# Mutations in an antibody Fv modelled against an SCP-2 family protein

The target was an SCP-2 sterol transfer family protein from Cytophagales.

Target sequence: MTFAEVDAKIKQLAAAKGGTGDIIKFKTDEGNIVIGRDGVVTNDDAESDVTIGISAKDLGKLMTGDLNPMTALMFGKIKIEGDMAVAMKLQTLF

Starting Fv, numbered sequentially along each chain (H: heavy, L: light; unprefixed residues are the target's): VH: EVKLVESGGGLVKPGGSLKLSCAASGFTSDDNGSSWVRQTADKRLEWVASISRDDLTFYSGSVKGRFTISRDIARNILYLQMSSLRSEDTAMYYCARPSEELDSFDHWGQGTLVTVSS VL: DVVVTQTPLSLPVSLGDQASISCRSSEVEKGLFYRTEIEWYLQKPGQSPKLLIYKTSNQEPGVPDRFSGSGSGTDFTLKISRVEAEDLGVYYCFDNGGIDNKFGGGTKLEIK

Predicted structure:
């Protein structure tokens, strides 16, 4: 999936299911995707409770299942900053 | 040639402590993450703990608070510090690493045996 | 909690038989990144486990074509088209869908 496709998919899912109560930011080389507490998704470099550093290419692979989250952590493809408990919720997000 | 070698197993009494080591060689990057997996006498396999490339640590519920995963990147050694050992911790302990291409535990050591007994 | 159930626990065969091992995960694919993906490992006596199948159906390089994996949702299968002596041992499925993953209880493939 391209960055634009990932962004569109996350916006669609968040509009349908709402937010988690936490601010979750994906910071990529092609832009940001910020899921607000209420599920409003923006692309500004906003404040967050957790920031997930990942290339747009690898984020697309996570979304399609071509990249496993544990493998991504093992090879440093995901950088996590902030509340780790919030980061762990990503596995079940949406 | 990729190689993982566990050591440090042995006989220990309940409540005791033991530190396991896993020496790694032949990997293209020494700072990639690693895991411990154990096998009990009934042949069941259990994931125990993992450490990411950026030193984030993860534990199974059965060992959280009692075991600590750590590593020495310069020596390419993975550690498992075990404390408050119980008889149910008796197992063969393997270190294991995923491959990037397969997203799976492609590399395993031969194991080191920990026996927790009175 | 994910529960991974393998059946049968013991599978007696004659050499040349077809063998089939089932793996059931209690969780369907959930969430943005959680994908139920099954791996299959073989552990021969005195050895560490070795990967056979990754991502449900892909053979590890060097694994004979007689091994095949399939399935989706909660139900997954490993098939061996013609069992050889080198195939004997304990087979484990592994639900590699997230970070806190679970092995099945194992299936011993043994001679009748």
């Amino acid at each position: 999936m391209t960055f634009a496709e990932v962004d569109a998919k996350i916006k669609q899912l968040a509009a349908a299911k709402g937010g988690t109560g936490d601010i979750i930011k994906f910071k990529t080389d092609e832009g940001n995707i910020v899921i607000g507490r209420d599920g409003v998704v923006t692309n500004d470099d906003a404040e967050s409770d957790v920031t997930i550093g990942i290339s747009a290419k690898d984020l697309g692979k996570l979304m399609t299942g071509d990249l496993n989250p544990m493998t991504a952590l093992m090879f440093g493809k995901i950088k996590i900053e902030g509340d780790m408990a919030v980061a762990m919720k990503l596995q079940t997000l949406f | 040639e990729v190689k993982l070698v566990e050591s440090g197993g042995g006989l220990v009494k309940p409540g005791g402590s033991l530190k396991l080591s896993c020496a790694a060689s032949g990997f293209t990057s020494d700072d990639n993450g690693s895991s411990w997996v154990r096998q009990t006498a009934d042949k069941r396999l259990e994931w125990v703990a993992s450490i990411s490339r950026d030193d984030l640590t993860f534990y199974s519920g059965s060992v959280k608070g009692r075991f600590t995963i750590s590593r020495d990147i310069a020596r390419n050694i993975l550690y498992l510090q075990m404390s408050s050992l119980r008889s149910e911790d008796t197992a063969m302990y393997y270190c294991a690493r995923p491959s990037e291409e397969l997203d799976s535990f492609d590399h395993w050591g031969q194991g080191t045996l920990v026996t927790v007994s009175s | 909690d994910v529960v991974v159930t393998q059946t049968p626990l013991s599978l007696p065969v004659s050499l040349g038989d077809q063998a089939s091992i089932s793996c059931r995960s209690s969780e369907v694919e959930k969430g943005l990144f959680y994908r139920t993906e099954i791996e299959w490992y073989l552990q021969k006596p005195g050895q560490s486990p070795k990967l056979l199948i990754y991502k449900t159906s892909n053979q590890e390089p060097g694994v004979p074509d007689r091994f095949s994996g399939s399935g989706s949702g909660t139900d997954f299968t490993l098939k061996i088209s013609r069992v050889e002596a080198e195939d004997l041992g304990v087979y484990y499925c592994f639900d590699n869908g997230g970070i806190d993953n679970k092995f099945g209880g194992g299936t011993k493939l043994e001679i009748k």

Nothing was assayed, and all structures and effects on binding were predicted by a model.

## 1. L:F33S

L:Phe33 in CDR-L1 packed against target Phe26, Leu59, Leu62, Met63 and Leu90. The mutation decreased predicted affinity. Serine only grazed Leu62, Met63 and Gly65, and was probably too small and polar for this hydrophobic pocket.

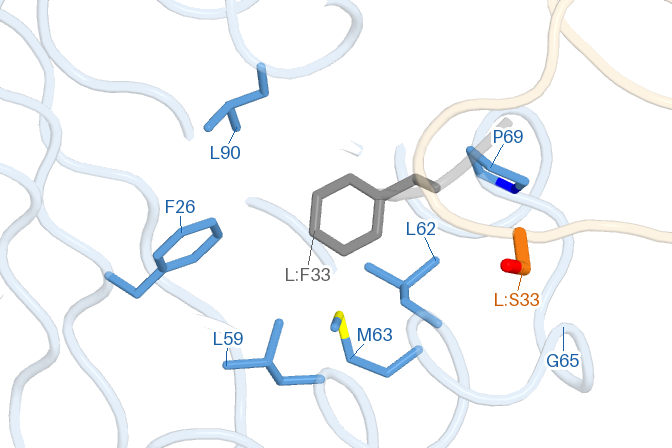
L:F33S near Phe26, Leu59, Leu62 and Met63, with the old side chain gray, the new one orange and target residues blue. Here and below, any dashes link polar atoms that lie close in one sampled model; only those that persist from model to model count as bonds in the text.

## 2. H:D54G/L:K55Y

H:Asp54 in CDR-H2 formed a salt bridge with Lys79, and L:Lys55 in CDR-L2 hydrogen-bonded to the Asp66 backbone. Applied to the starting baseline, the pair strongly disfavored predicted binding. The model could not place the variant reliably. Removing these charged side chains may have cost two polar anchors, but their effects were not separated.

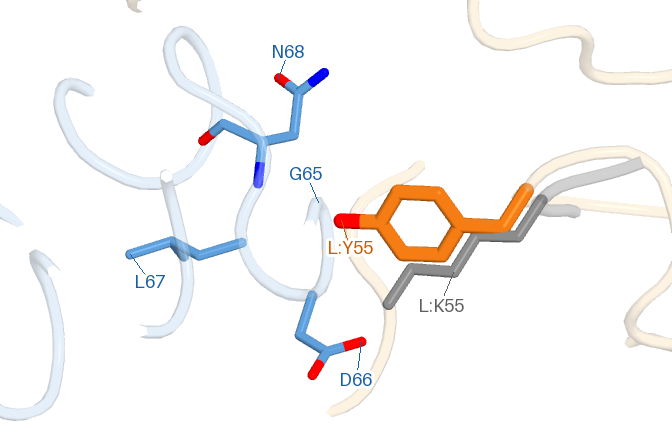
L:K55Y near Asp66, with the variant laid onto the earlier pose.

## 3. H:S34A/L:G97F

H:Ser34 in CDR-H1 brushed Met74, and L:Gly97 in CDR-L3 brushed Asn68. Carrying both mutations, the binder was expected to attach about as firmly. Alanine remained marginal, while phenylalanine packed on Gln91. L:Ile99 lost Leu73, possibly offsetting that gain.

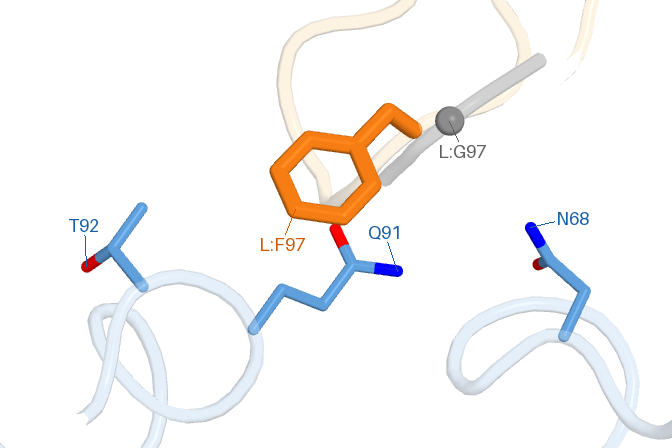
L:G97F near Asn68, Gln91 and Thr92.

## 4. H:R53L

H:Arg53 in CDR-H2 packed on Phe75 and Gly76 and made a backbone hydrogen bond with Leu73. The modelled variant was seemingly no different as a binder. Leucine kept Phe75, and the backbone bond moved to Met74, suggesting that the positive charge was dispensable.

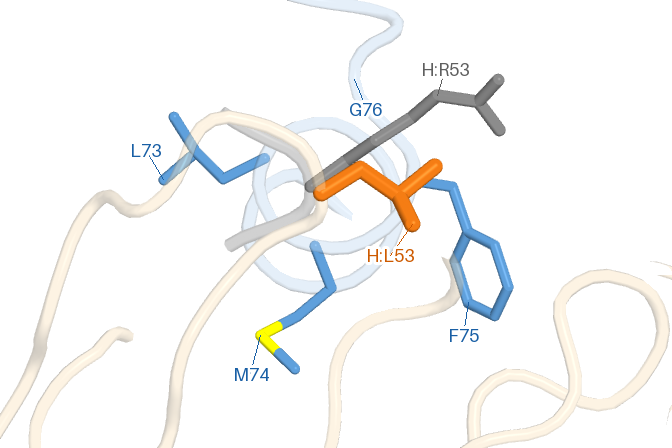
H:R53L near Leu73, Met74, Phe75 and Gly76.

## 5. H:S52P/L:I99V

H:Ser52 in CDR-H2 packed on Leu73. L:Ile99 in CDR-L3 contacted Met70, Leu73, Met88 and Gln91. The mutations decreased predicted affinity. Proline touched Leu73 and Met74, while the shorter valine gained Phe94 but lost Leu73, Met88 and a backbone hydrogen bond to Gln91. The H:Asp54 salt bridge also disappeared. Either a distorted heavy loop or reduced hydrophobic reach could have been responsible.

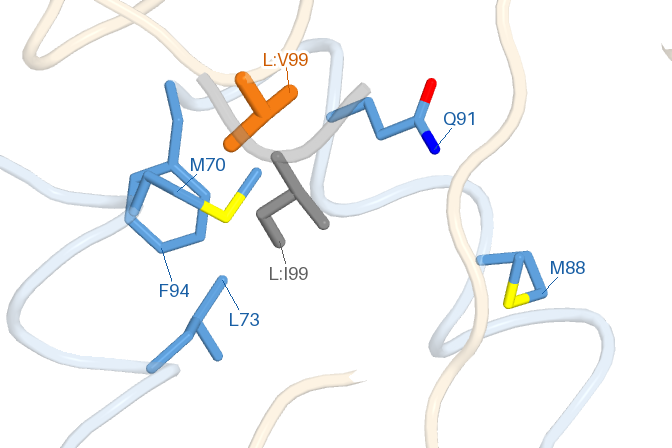
L:I99V near Met70, Leu73, Met88 and Gln91.

## 6. H:S52G

This step changed H:Ser52, which rested against Leu73, on its own. The mutation strongly disfavored predicted binding. Glycine barely reached Met74, and its neighbors lost the backbone bond to Leu73 and packing on Lys79 and Ile80. Serine may have held CDR-H2 in a shape that neither flexible glycine nor constrained proline reproduced.

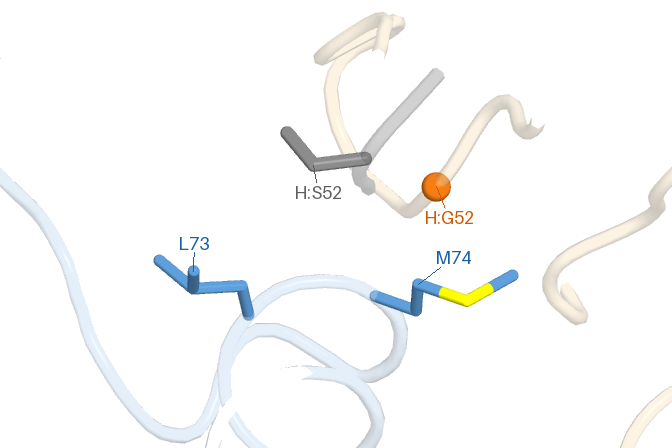
H:S52G near Leu73 and Met74.

## 7. H:N32A

H:Asn32 in CDR-H1 packed on Phe75. With alanine, the binder was expected to attach with similar firmness. The contact persisted, and H:Arg53 gained a hydrogen bond to the Phe75 backbone. The asparagine amide apparently contributed little.

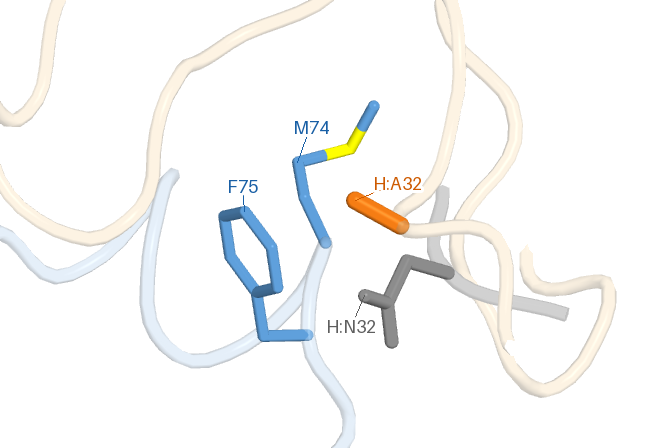
H:N32A near Met74 and Phe75.

## 8. L:L32Y

L:Leu32 in CDR-L1 packed on Met63 and Leu93 and made a backbone hydrogen bond with Leu93. The modelled variant was seemingly a stronger binder and became the baseline. Tyrosine retained Leu93, reached Leu13, Ala14, Lys17 and Ile35, and hydrogen-bonded to the Gly18 backbone. Its ring and hydroxyl probably suited a hydrophobic surface bordered by exposed backbone, outweighing contacts lost by L:Ile99.

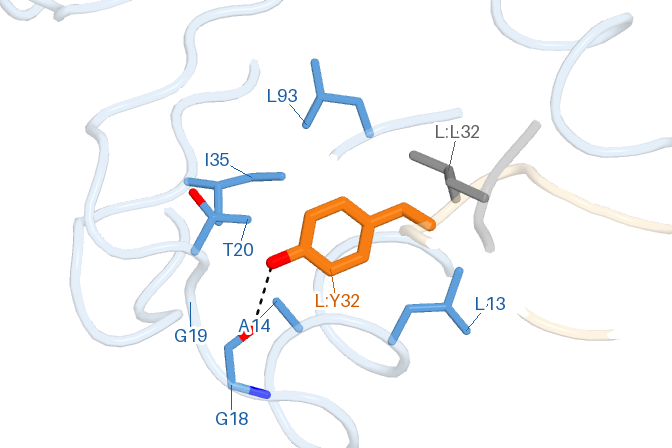
L:L32Y near Leu13, Ala14, Gly18, Ile35 and Leu93.

## 9. H:N32D/L:F33V

H:Asn32 lay against Phe75, and L:Phe33 occupied its pocket, which now included Phe94. The mutations greatly decreased predicted affinity. The pose shifted, aspartate made no stable contact, and valine only grazed Phe94. Emptying the pocket was a plausible cause, as in step 1, although a charge beside Phe75 may also have contributed.

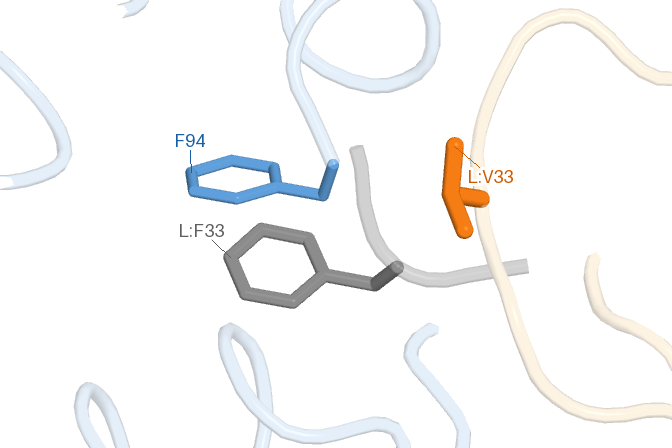
L:F33V near Phe94, with the old binder laid onto the new pose.

## 10. H:S99I/L:Y34P

H:Ser99 in CDR-H3 skimmed Phe75, and L:Tyr34 in CDR-L1 packed on Phe94. The pair favored predicted binding and was carried into the baseline. Isoleucine remained peripheral, while proline packed on Met63. L:Lys30 gained packing on Thr92 and a hydrogen bond to the Gln91 backbone. Proline may have stiffened CDR-L1 in a useful shape, but neither mutation was tested alone.

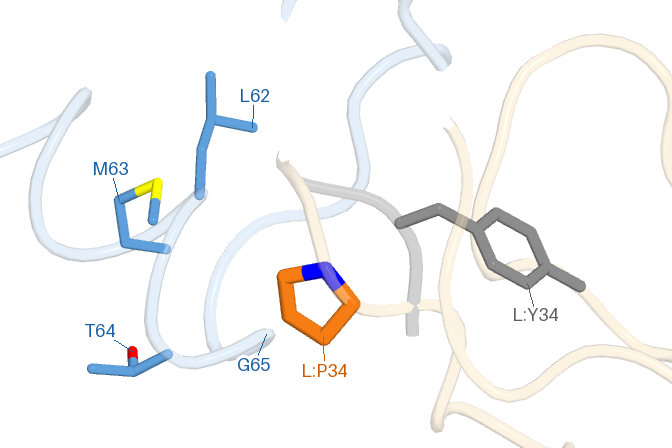
L:Y34P near Met63 and Thr64, with the old binder laid onto the new pose.

## 11. L:Y32L

L:Tyr32 packed on Leu13, Ala14, Ile35 and Leu93 and bonded to the Gly18 backbone. Carrying leucine again, the binder was expected to attach much less firmly. Leucine packed only on Leu93, with backbone bonds to Thr92 and Leu93. This supported the inference from step 8 that tyrosine's reach and hydroxyl mattered.

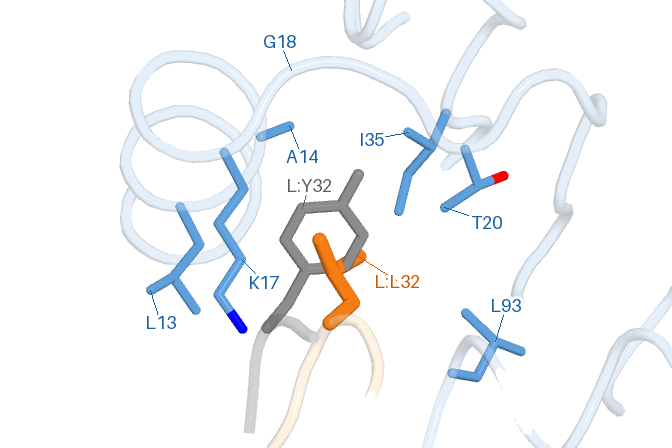
L:Y32L near Leu13, Ala14, Gly18, Ile35 and Leu93.

## 12. L:I99F

L:Ile99 now contacted Met70, Leu73, Leu90, Gln91 and Phe94. The modelled variant was seemingly a weaker binder. Phenylalanine kept these partners and added Pro69, but L:Glu29 lost its salt bridge with Lys17, and L:Lys30 lost Gln91 and Thr92. The bulkier ring may have displaced neighboring CDR-L1.

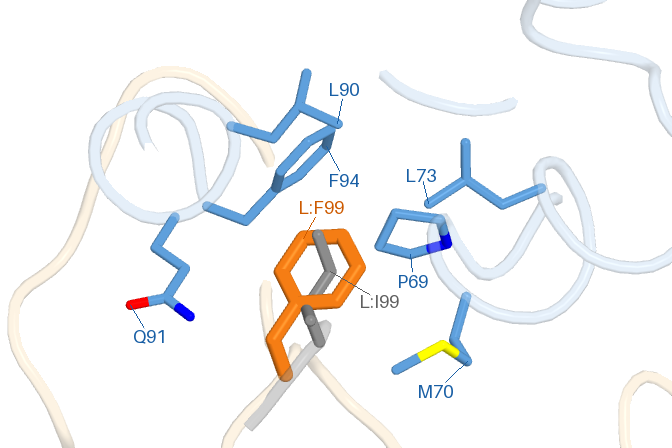
L:I99F near Pro69, Met70, Leu73, Leu90 and Phe94.

## 13. L:E37F/L:G98R

L:Glu37 in CDR-L1 had no persistent target contact, and L:Gly98 in CDR-L3 lightly touched Asn68, Pro69, Met70 and Phe94. The mutations decreased predicted affinity. Phenylalanine packed on Gly65, Leu67, Asn68 and Pro69, whereas arginine only brushed Met70. H:Ser50 and H:Phe58 both lost Met70, suggesting that added bulk from either mutation disturbed existing packing.

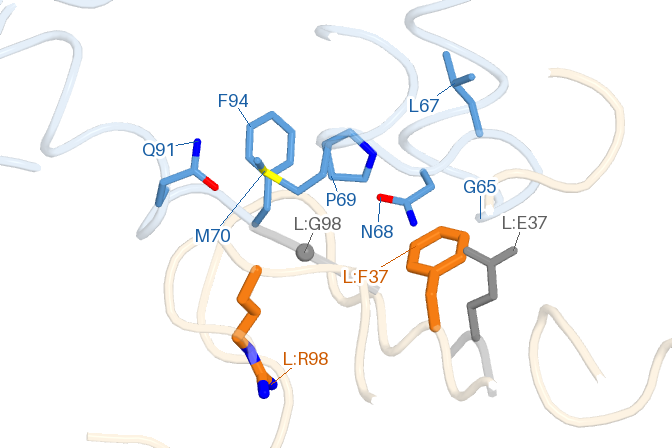
L:E37F/L:G98R near Gly65, Leu67, Asn68, Pro69 and Met70.

## 14. L:E29D

L:Glu29 in CDR-L1 formed a salt bridge with Lys17. The mutation disfavored predicted binding. Aspartate kept the bridge, but L:Lys30 lost Gln91 and Thr92, and L:Ile99 lost Leu73. The shorter side chain may have pulled the loop out of position to reach the lysine.

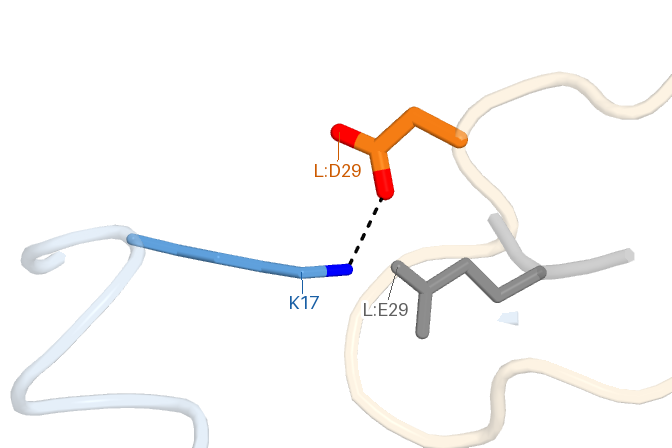
L:E29D near Lys17, with the old binder laid onto the new pose.

## 15. L:P34Q/L:G97F

L:Pro34 packed on Met63, and L:Gly97 grazed Asn68 and Pro69. Carrying both mutations, the binder was expected to attach less firmly. Glutamine packed on Thr64, phenylalanine barely reached Phe94, and the L:Glu29 salt bridge and L:Lys30 hydrogen bond to Gln91 were lost. Because L:G97F was tolerated in step 3, loss of proline's rigidity was a plausible cause, though the baseline and accompanying mutation differed.

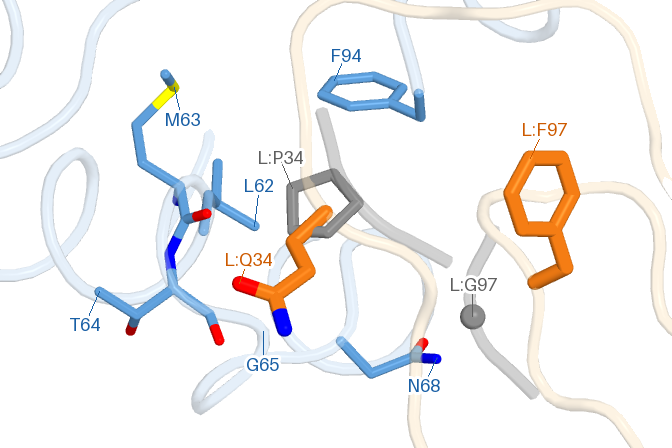
L:P34Q/L:G97F near Met63, Thr64, Asn68 and Phe94.

## Final design and target preferences

The best design, from step 10, carried H:S99I/L:L32Y/L:Y34P. It was predicted to bind far better than the starting Fv, with a confidently modelled interface.

Final sequence: VH: EVKLVESGGGLVKPGGSLKLSCAASGFTSDDNGSSWVRQTADKRLEWVASISRDDLTFYSGSVKGRFTISRDIARNILYLQMSSLRSEDTAMYYCARPIEELDSFDHWGQGTLVTVSS VL: DVVVTQTPLSLPVSLGDQASISCRSSEVEKGYFPRTEIEWYLQKPGQSPKLLIYKTSNQEPGVPDRFSGSGSGTDFTLKISRVEAEDLGVYYCFDNGGIDNKFGGGTKLEIK

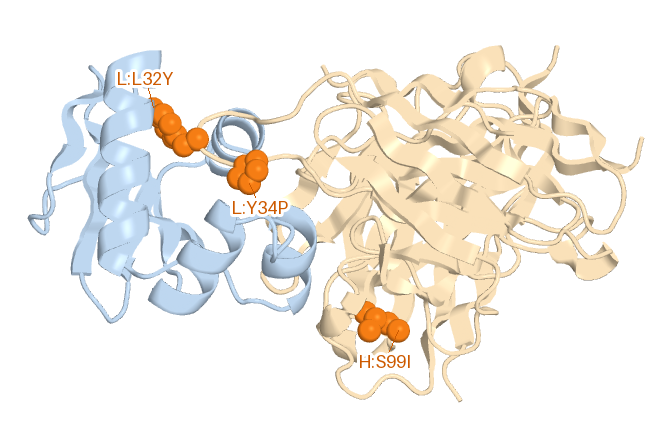
The final complex, with the target pale blue, the binder pale orange and side chains differing from the start as orange spheres.

The predictions favored two aromatic anchors in CDR-L1: L:Tyr32, spanning Leu13, Ala14, Ile35 and Leu93 while bonding to Gly18, and L:Phe33, filling the pocket of Phe26, Leu59, Leu62 and Met63. Around them, they favored the longer acid L:Glu29 opposite Lys17 and, less certainly, a rigid L:Pro34. The hydrophobic patch at Met70 and Leu73 appeared to suit a medium-sized L:Ile99, alongside the unvaried H:Phe58.

On the heavy chain, the predictions favored keeping the small H:Ser52 against Leu73, while H:Asn32 tolerated alanine and H:Arg53 tolerated leucine. H:Asp54 and L:Lys55 seemed worth retaining as polar contacts, although they were tested only together. H:Glu100 paired with Lys77 and H:Asp103 bonded to Asn68, but neither was varied.

The predictions argued against shrinking either aromatic anchor, placing glycine at H:Ser52, or crowding the region around Pro69 and Met70. New contacts did not improve predicted binding when they came at the expense of the CDR-L1 network.